Side-chain edits to a minibinder against a GntR-family regulator

The target is a bacterial DNA-binding transcriptional regulator of the GntR family, possibly one domain of it.

Target sequence: MTTSAPSGPARDRVYAWLRDGIIAGELEGGRFLDEQWVSGVVGVSRTPVREAFHRLAAERFISLLPRKGAQVRTVTARELEEVYQSRRLIEGHAITQVCAARAGAPAEMAGLIEDMDRAGKARDWFAVSGLDRAFHRAIVNAAGNSVLTELYDTLRSRQQRVAVRALEARPERLPVIDAEHRTLVAALDAHDADEALRVLNQHLRPVSEVVSALGRG

Starting binder sequence: MSERLSLEELRKARAIALRRVFRLLDQYKEAMEEARGGSPEKKEAIEEFYQPRLREAHDIYFAIKEQIARR

A model of the two together, with the target as the first chain:
């Protein structure tokens, strides 16, 4: 067991635990979080908890509401569409750069596909969402623009939460997603930006069941 | 000796452990809400019951996460 001496590791564990709960759906949108209850869980003072809450708010997992407290954010249908638009822009640019450099697909992408297949067979949508993000992030990072990677990272909360919901709603799409991932890797290895962009645009489309559920929410 | 869980088994254990932390947190929250307006002693008893259980559940979650990360 890892025990942390300074408040930094405690802050990191509080952050990671709450983030994971929100992504996995154990903490639903609209739910309020209390610093004291969270402090009780971790057995730490409220300072590292407050720091974790600020990080969660900065990453758009929660909203810090004056006099009301911390509330888990609800992802709207509009935000889902805006996230997909942003991903197409950022990932599309990165694809163009990787292909122009003739770098090929980042080496870790093939292993991430295999890991996603195993996690999907176990119906572990939380794991699939994290692996899917790592897969796409590898392309963004390979473009060599660290500012762009930082901007891309601000999408994590909504990107992973939507992925979990989409897979819960339509698990039969996973083989289609797998095929799209493999085609994308092949296109990057072939330095074929046009093919990679076509696959990306096909891949980054909202699931209508998720959009309808969010619109009602 | 057969303590080497597969990655799939670890992921299932992680999901169960995460759910348990939040279910205990919900029970703690409910107990404290029911004790609202009650004595400080009643609230303290609730804290003494739930806090060690919540901490243990939280620690187990991270122990599993660390095992997954080593794979």
């Amino acid at each position: 067991m890892t025990t942390s001496a300074p408040s930094g590791p405690a802050r990191d564990r509080v952050y990671a635990w709450l983030r994971d709960g929100i992504i996995a759906g154990e903490l639903e949108g609209g739910r309020f979080l209390d610093e004291q209850w969270v402090s009780g869980v971790v057995g730490v003072s409220r300072t590292p908890v407050r720091e974790a809450f600020h990080r969660l708010a900065a990453e758009r997992f929660i909203s810090l509401l004056p006099r009301k407290g911390a509330q888990v954010r609800t992802v709207t249908a509009r935000e889902l569409e805006e996230v997909y638009q942003s991903r197409r822009l950022i990932e599309g640019h990165a694809i163009t750069q990787v292909c122009a450099a003739r770098a090929g697909a980042p080496a870790e992408m093939a292993g991430l596909i295999e890991d996603m297949d195993r996690a999907g067979k176990a119906r572990d949508w939380f794991a699939v969402s994290g692996l899917d993000r790592a897969f796409h992030r590898a392309i963004v990072n390979a473009a060599g623009n660290s500012v762009l990677t930082e901007l891309y990272d601000t999408l994590r909360s909504r990107q992973q939460r939507v992925a979990v919901r989409a897979l819960e709603a339509r698990p039969e799409r996973l083989p289609v997603i797998d095929a799209e991932h493999r085609t994308l890797v092949a296109a990057l290895d072939a330095h074929d930006a046009d093919e990679a962009l076509r696959v990306l645009n096909q891949h980054l489309r909202p699931v209508s069941e998720v959009v309808s559920a969010l619109g009602r929410g | 000796m057969s303590e080497r869980l597969s990655l799939e088994e670890l992921r299932k254990a992680r999901a169960i452990a995460l759910r348990r932390v939040f279910r205990l947190l919900d029970q703690y929250k409910e107990a404290m809400e029911e004790a609202r307006g009650g004595s400080p002693e009643k609230k303290e008893a609730i804290e003494e019951f739930y806090q060690p259980r919540l901490r243990e559940a939280h620690d187990i979650y991270f122990a599993i996460k660390e095992q997954i990360a080593r794979r």

Every structure and binding outcome here is a computed prediction, not a measurement.

The first step, L25Q/D26E/E66R, is predicted to weaken binding sharply. In the starting binder, Leu25 rests against target Trp17 and Trp37, Asp26 forms a salt bridge with target Arg31, and Glu66 has no stable contact. The variant cannot be placed reliably. A polar glutamine may suit the tryptophans poorly, but its effect is not isolated.

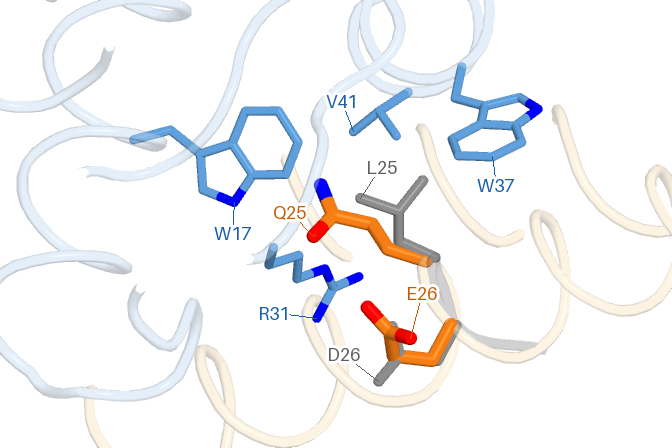
L25Q and D26E on the earlier pose, with old side chains in gray, new ones in orange, and target Trp17, Arg31, Trp37 and Val41 in blue. Each close-up shows one of several predicted models, with close polar atoms joined by dashes; the description keeps to bonds found in a majority of the models.

F22Y, made alone, gives a much poorer predicted binder. Binder Phe22 lies in the first helix against target Trp17, Leu18, Gly21, Glu26 and Leu27. Adding only a hydroxyl leaves no dependable pose, suggesting that the starting interface has difficulty accommodating it.

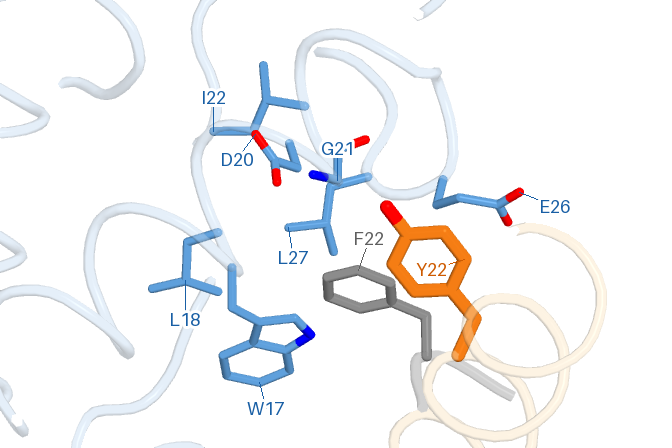
F22Y on the earlier pose, beside target Trp17, Leu18, Gly21, Glu26 and Leu27.

L54Q/Y61F/A63Q, in the second helix, underperforms badly in silico. Binder Leu54 originally touches target Val41, Tyr61 hydrogen-bonds to target Asp20, and Ala63 has no lasting partner. The variant's position is uncertain, but making a hydrophobic contact polar and removing a hydrogen-bonding hydroxyl are both plausible costs.

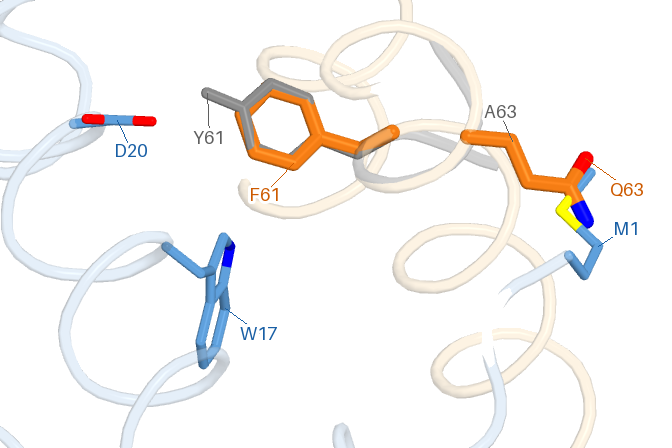
Y61F and A63Q overlaid on the earlier pose, with target Trp17 and Asp20.

The next step, R11F/F62V/E66N, is expected to reduce affinity. Phe11 keeps the arginine's contact with target Ala127 and adds Arg118, Ala119 and Asp124. However, Val62 loses the phenylalanine's packing against target Arg13, Ala16 and Trp17, and the salt bridge from binder Asp59 to target Arg13 disappears. Position 66 remains unengaged. The losses in the second helix appear to outweigh the broader contact in the first.

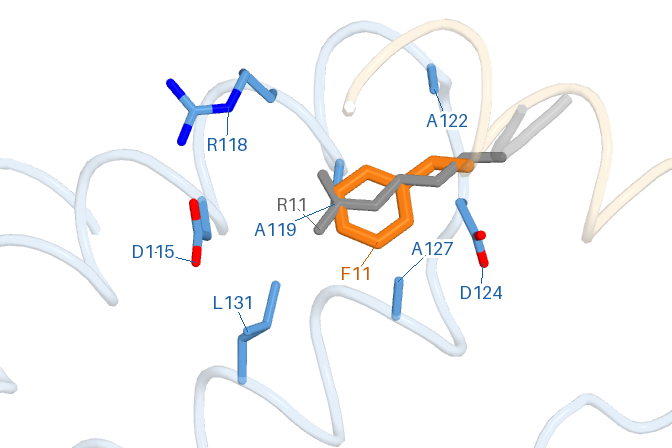
R11F among target Arg118, Ala119, Asp124 and Ala127.

With R14Q/Q51F/L54I, predicted binding weakens greatly. Binder Arg14 normally pairs with target Asp124 and lies against Phe126, while Gln51 grazes target Gly40 and Leu54 meets target Val41. Neutral Gln14 cannot preserve the salt bridge, a possible explanation that the unresolved pose cannot confirm.

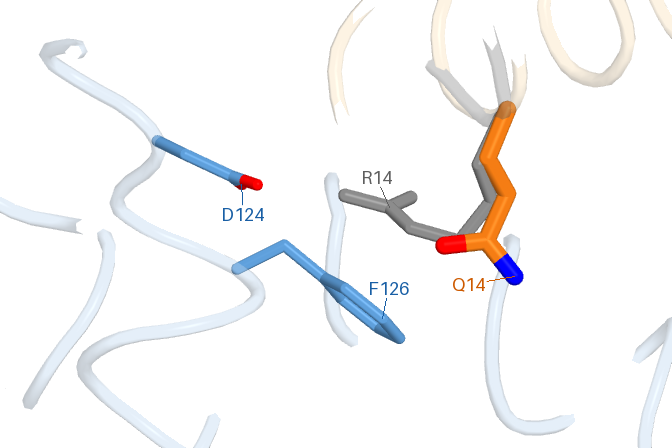
R14Q on the earlier pose, with target Asp124 and Phe126.

L18A/L25I/E66K is a far poorer predicted binder. Before editing, binder Leu18 contacts target Asp20 and Glu26, and Leu25 contacts target Trp17 and Trp37, while position 66 has no steady partner. No convincing complex emerges. Alanine's short reach and isoleucine's branching near the backbone could each disturb the fit of the first helix.

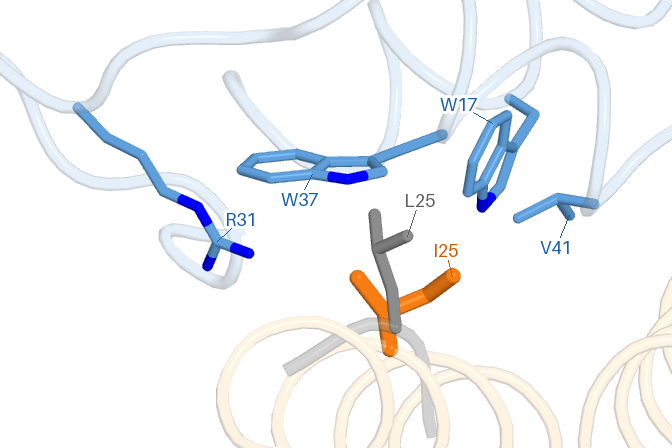
L25I on the earlier pose, near target Trp17, Trp37 and Val41.

F22Y/R55Q/F62L is expected to reduce affinity severely. Besides repeating the tyrosine edit, it replaces binder Arg55, which lies along target Val42 and Gly43, and Phe62, which covers target Arg13, Ala16 and Trp17. The binder again has no reliable placement. Since F22Y alone has that effect, little can be inferred about its companions, and the starting sequence remains the working design.

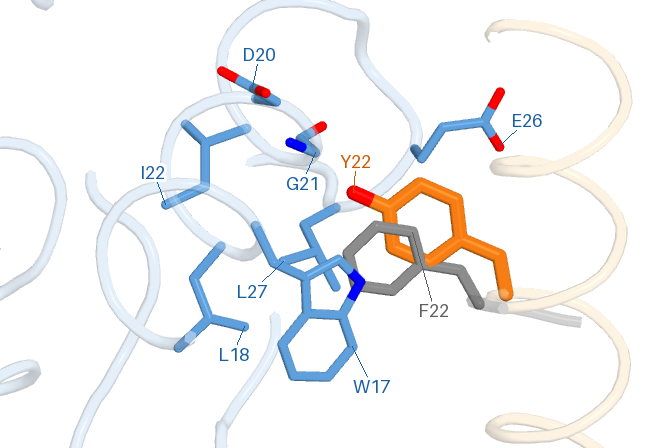
F22Y overlaid on the earlier pose, with target Trp17, Gly21, Glu26 and Leu27.

R11Y/F22Y/H58I outperforms the working design in silico and replaces it. Tyr11 spreads over target Arg118, Ala119, Asp124 and Ala127, much as Phe11 does. Tyr22 hydrogen-bonds to the backbone of target Trp17 and retains most of the phenylalanine's packing, though not with target Leu18. Ile58 keeps the histidine's contact with target Trp17 but gives up Arg13, Val41 and Val42. Binder Leu7, Glu8 and Tyr28 also gain contacts with target Arg118, Lys121 and Val41, respectively. The effect of Tyr22 therefore depends on context. Either companion edit might let the helices settle so that its hydroxyl finds a partner.

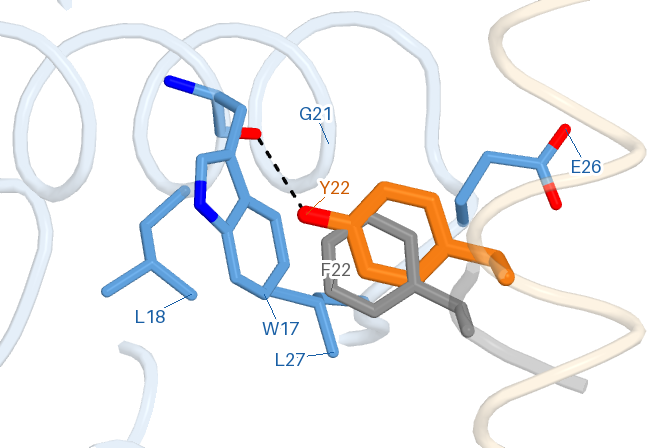
F22Y with target Trp17, Leu18, Gly21, Glu26 and Leu27.

On this new background, R14E/Y61A/E66A is predicted to weaken binding drastically. Glu14 puts a negative charge where arginine paired with target Asp124, and Ala61 removes the ring and hydroxyl that engaged target Asp20. Position 66 has no stable contact to lose. The variant has no trustworthy pose, consistent with a need to complement one or both target aspartates.

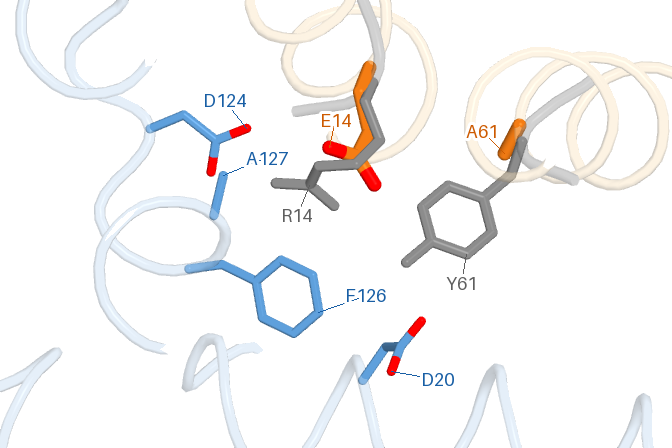
R14E and Y61A on the earlier pose, with target Asp20, Asp124 and Phe126.

E8Y/Y22L/Q51V also underperforms by a wide margin in silico. Tyr8 loses the glutamate's contacts with target Lys121 and Ala122. Leu22 still touches target Trp17, Glu26 and Leu27, but lacks the backbone hydrogen bond and no longer reaches Gly21. Val51 gives up the glutamine's hydrogen bond to the target Gly40 backbone, along with its packing. The penalty may reflect these losses accumulating across the interface.

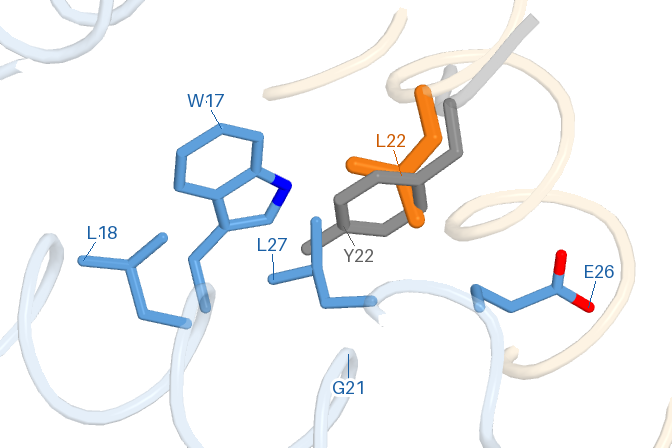
Y22L beside target Trp17, Gly21, Glu26 and Leu27.

Y22I/L25W/Y28L yields a poorer predicted binder. Trp25 reaches a broad hydrophobic patch of target Trp17, Leu18, Leu27, Leu33, Val38 and Val41. Meanwhile, Ile22 loses the hydrogen bond to target Trp17 and contact with Gly21 and Glu26, Leu28 loses target Val41, and binder Ile58 moves from target Trp17 to Val41. Extensive packing at one position apparently does not compensate for disruption around it.

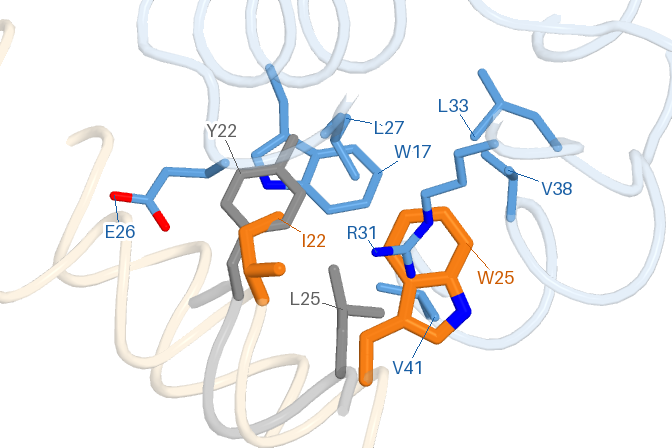
L25W and Y22I with target Trp17, Leu27, Leu33, Val38 and Val41.

The single edit L25Y is expected to enhance affinity and is carried forward. Tyr25 retains the leucine's contacts with target Trp17 and Val41 and exchanges Trp37 for Arg31. Binder Met32 now meets target Trp37, and binder Arg55 hydrogen-bonds to the target backbone at Gly40 and Val41. A ring with a polar tip plausibly suits a hydrophobic patch bordered by arginine, although some benefit may come through the adjustments elsewhere.

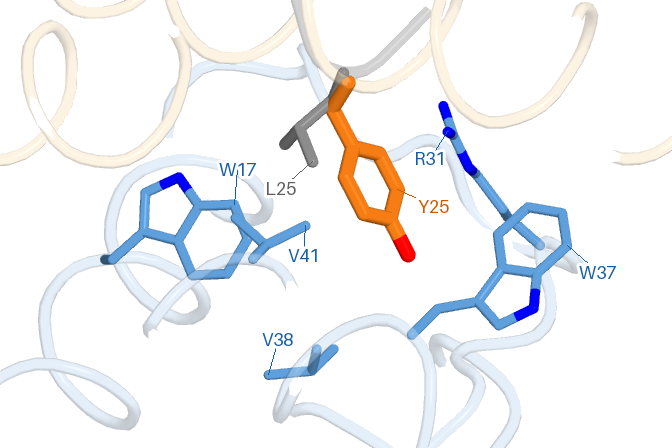
L25Y among target Trp17, Arg31, Trp37 and Val41.

K12V/L54I/R55Q is predicted to weaken binding. Val12 and Ile54 preserve the contacts with target Ala122 and Val41, respectively. Gln55 bonds to the backbone of target Val42 in place of Gly40 and Val41. Although binder Gln51 regains its bond to target Gly40, Tyr25 loses target Trp17, Met32 loses target Trp37, and Glu8 loses target Ala122. Looser packing along the first helix may explain the result.

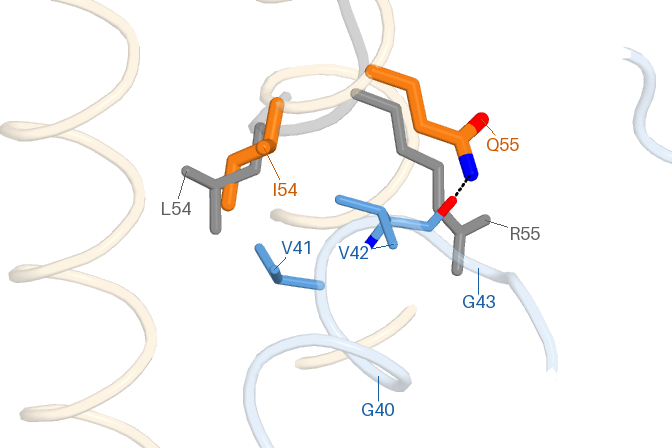
R55Q and L54I alongside target Gly40, Val41, Val42 and Gly43.

For L7R/E8D/A15Q, a large reduction in affinity is expected. Arg7 gains a salt bridge to target Asp115 but brings positive charge beside target Arg118, where leucine offered neutral packing. The shorter Asp8 only brushes the target, losing the glutamate's hold on Lys121 and Ala122. Gln15, replacing a marginally involved alanine, bonds to the target Ala122 backbone. Repulsion and lost packing, including that of binder Arg19 on target Glu26, may outweigh the new polar interactions.

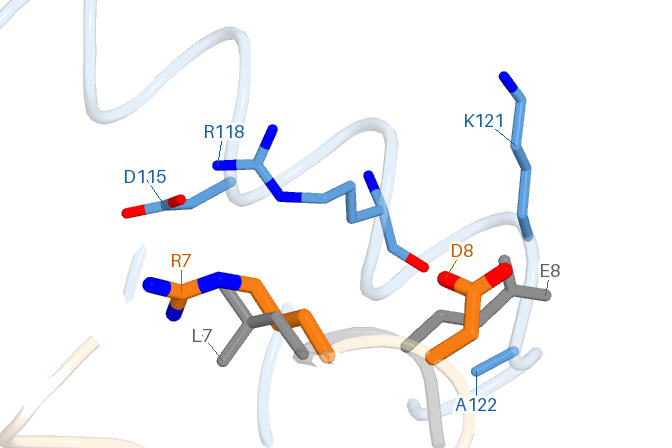
L7R and E8D with target Asp115, Arg118, Lys121 and Ala122.

V21S/D26N/K29R is a better predicted binder and becomes the working design. Ser21 keeps the valine's contact with target Trp17 and adds a hydrogen bond to it. Asn26 forfeits the salt bridge to target Arg31, but Arg29 lies against target Trp37 without the lysine's close approach to that same positive charge. Binder Tyr25 gains target Val38 and Tyr28 bonds to the target Trp37 backbone, while Arg55 loses its backbone bonds. New hydrogen bonds and reduced repulsion are plausible contributors, though no single edit can be credited.

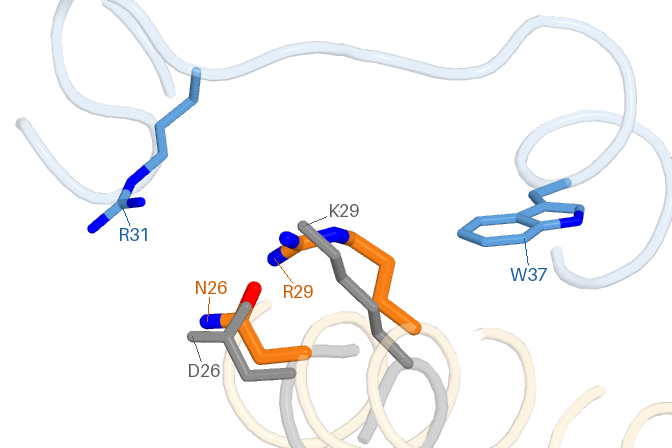
K29R and D26N near target Arg31 and Trp37.

Y11E/R14K/K65E underperforms this working design in silico. The binder shifts, and Glu11 touches target Ala127, Gly130 and Leu131 instead of the tyrosine's wider patch around Arg118 and Ala122. Lys14 pairs with target Asp20 rather than Asp124 and approaches the positive target residues Arg19 and Arg156. Glu65 reverses the lysine's relationships, attracting target Arg19 but facing the like charge of Asp20. The new arrangement seems to sacrifice aromatic packing without resolving the charge conflicts.

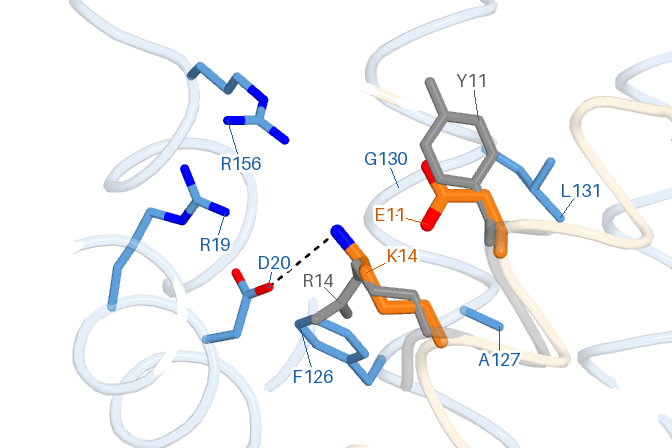
Y11E and R14K, with the old binder laid onto the new pose, near target Arg19, Asp20, Phe126, Ala127, Leu131 and Arg156.

E33Y leaves predicted binding essentially unchanged and is not adopted. Both glutamate and tyrosine only skim target Trp37, so this binder position is probably too peripheral for a ring to help.

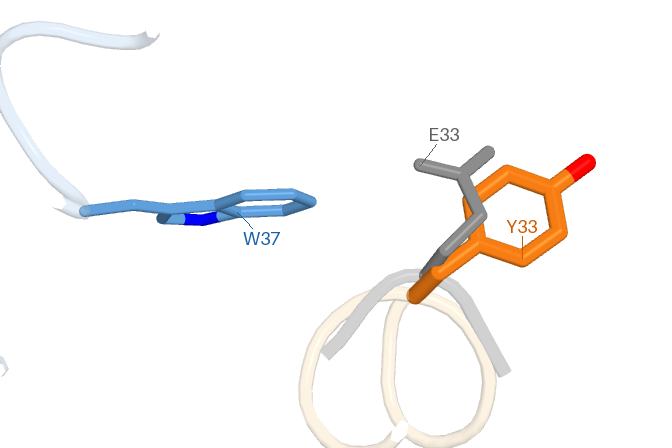
E33Y beside target Trp37.

The best design overall carries R11Y/V21S/F22Y/L25Y/D26N/K29R/H58I. It is a far better predicted binder than the starting sequence, and its interface is modelled with confidence.

Final binder sequence: MSERLSLEELYKARAIALRRSYRLYNQYREAMEEARGGSPEKKEAIEEFYQPRLREAIDIYFAIKEQIARR

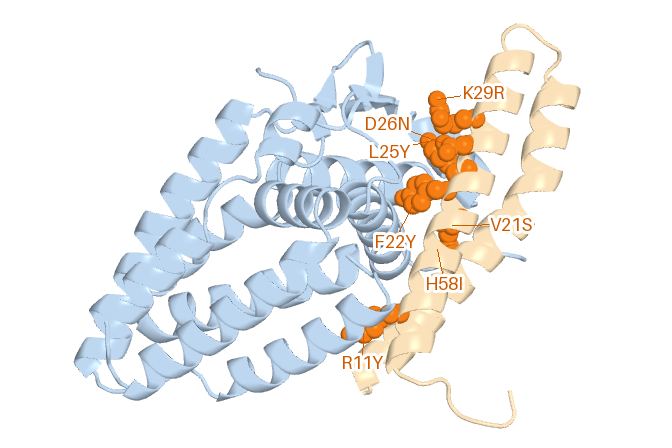
The whole final complex, with the target in pale blue, the binder in pale orange, and side chains that differ from the start as orange spheres.

The predictions favor a binder that surrounds target Trp17 with aromatic and aliphatic side chains and well-placed hydroxyls. Binder Ser21 and Tyr22 supply hydrogen bonds, while Tyr25, Leu54, Ile58 and Phe62 supply packing. Tyr25 is the only improvement isolated by a single edit, and Tyr22 is favored only in designs that also carry Tyr11 and Ile58. Nearby, binder Tyr28, Arg29 and Met32 cover target Trp37 with large side chains. The target patch from Arg118 to Ala127 appears to prefer neutral packing at binder position 7, glutamate's reach at 8, an aromatic ring at 11 and arginine at 14 opposite target Asp124. Binder Gln51 and Tyr61 provide hydrogen bonds to target Gly40 and Asp20.

The predictions disfavor variants that replace the rings at binder positions 22, 61 or 62 with smaller aliphatic groups, remove Arg14, or place positive charge beside target Arg118, although these lessons rest on combined edits. Added bulk or a new salt bridge is not favored when the surrounding packing is lost with it.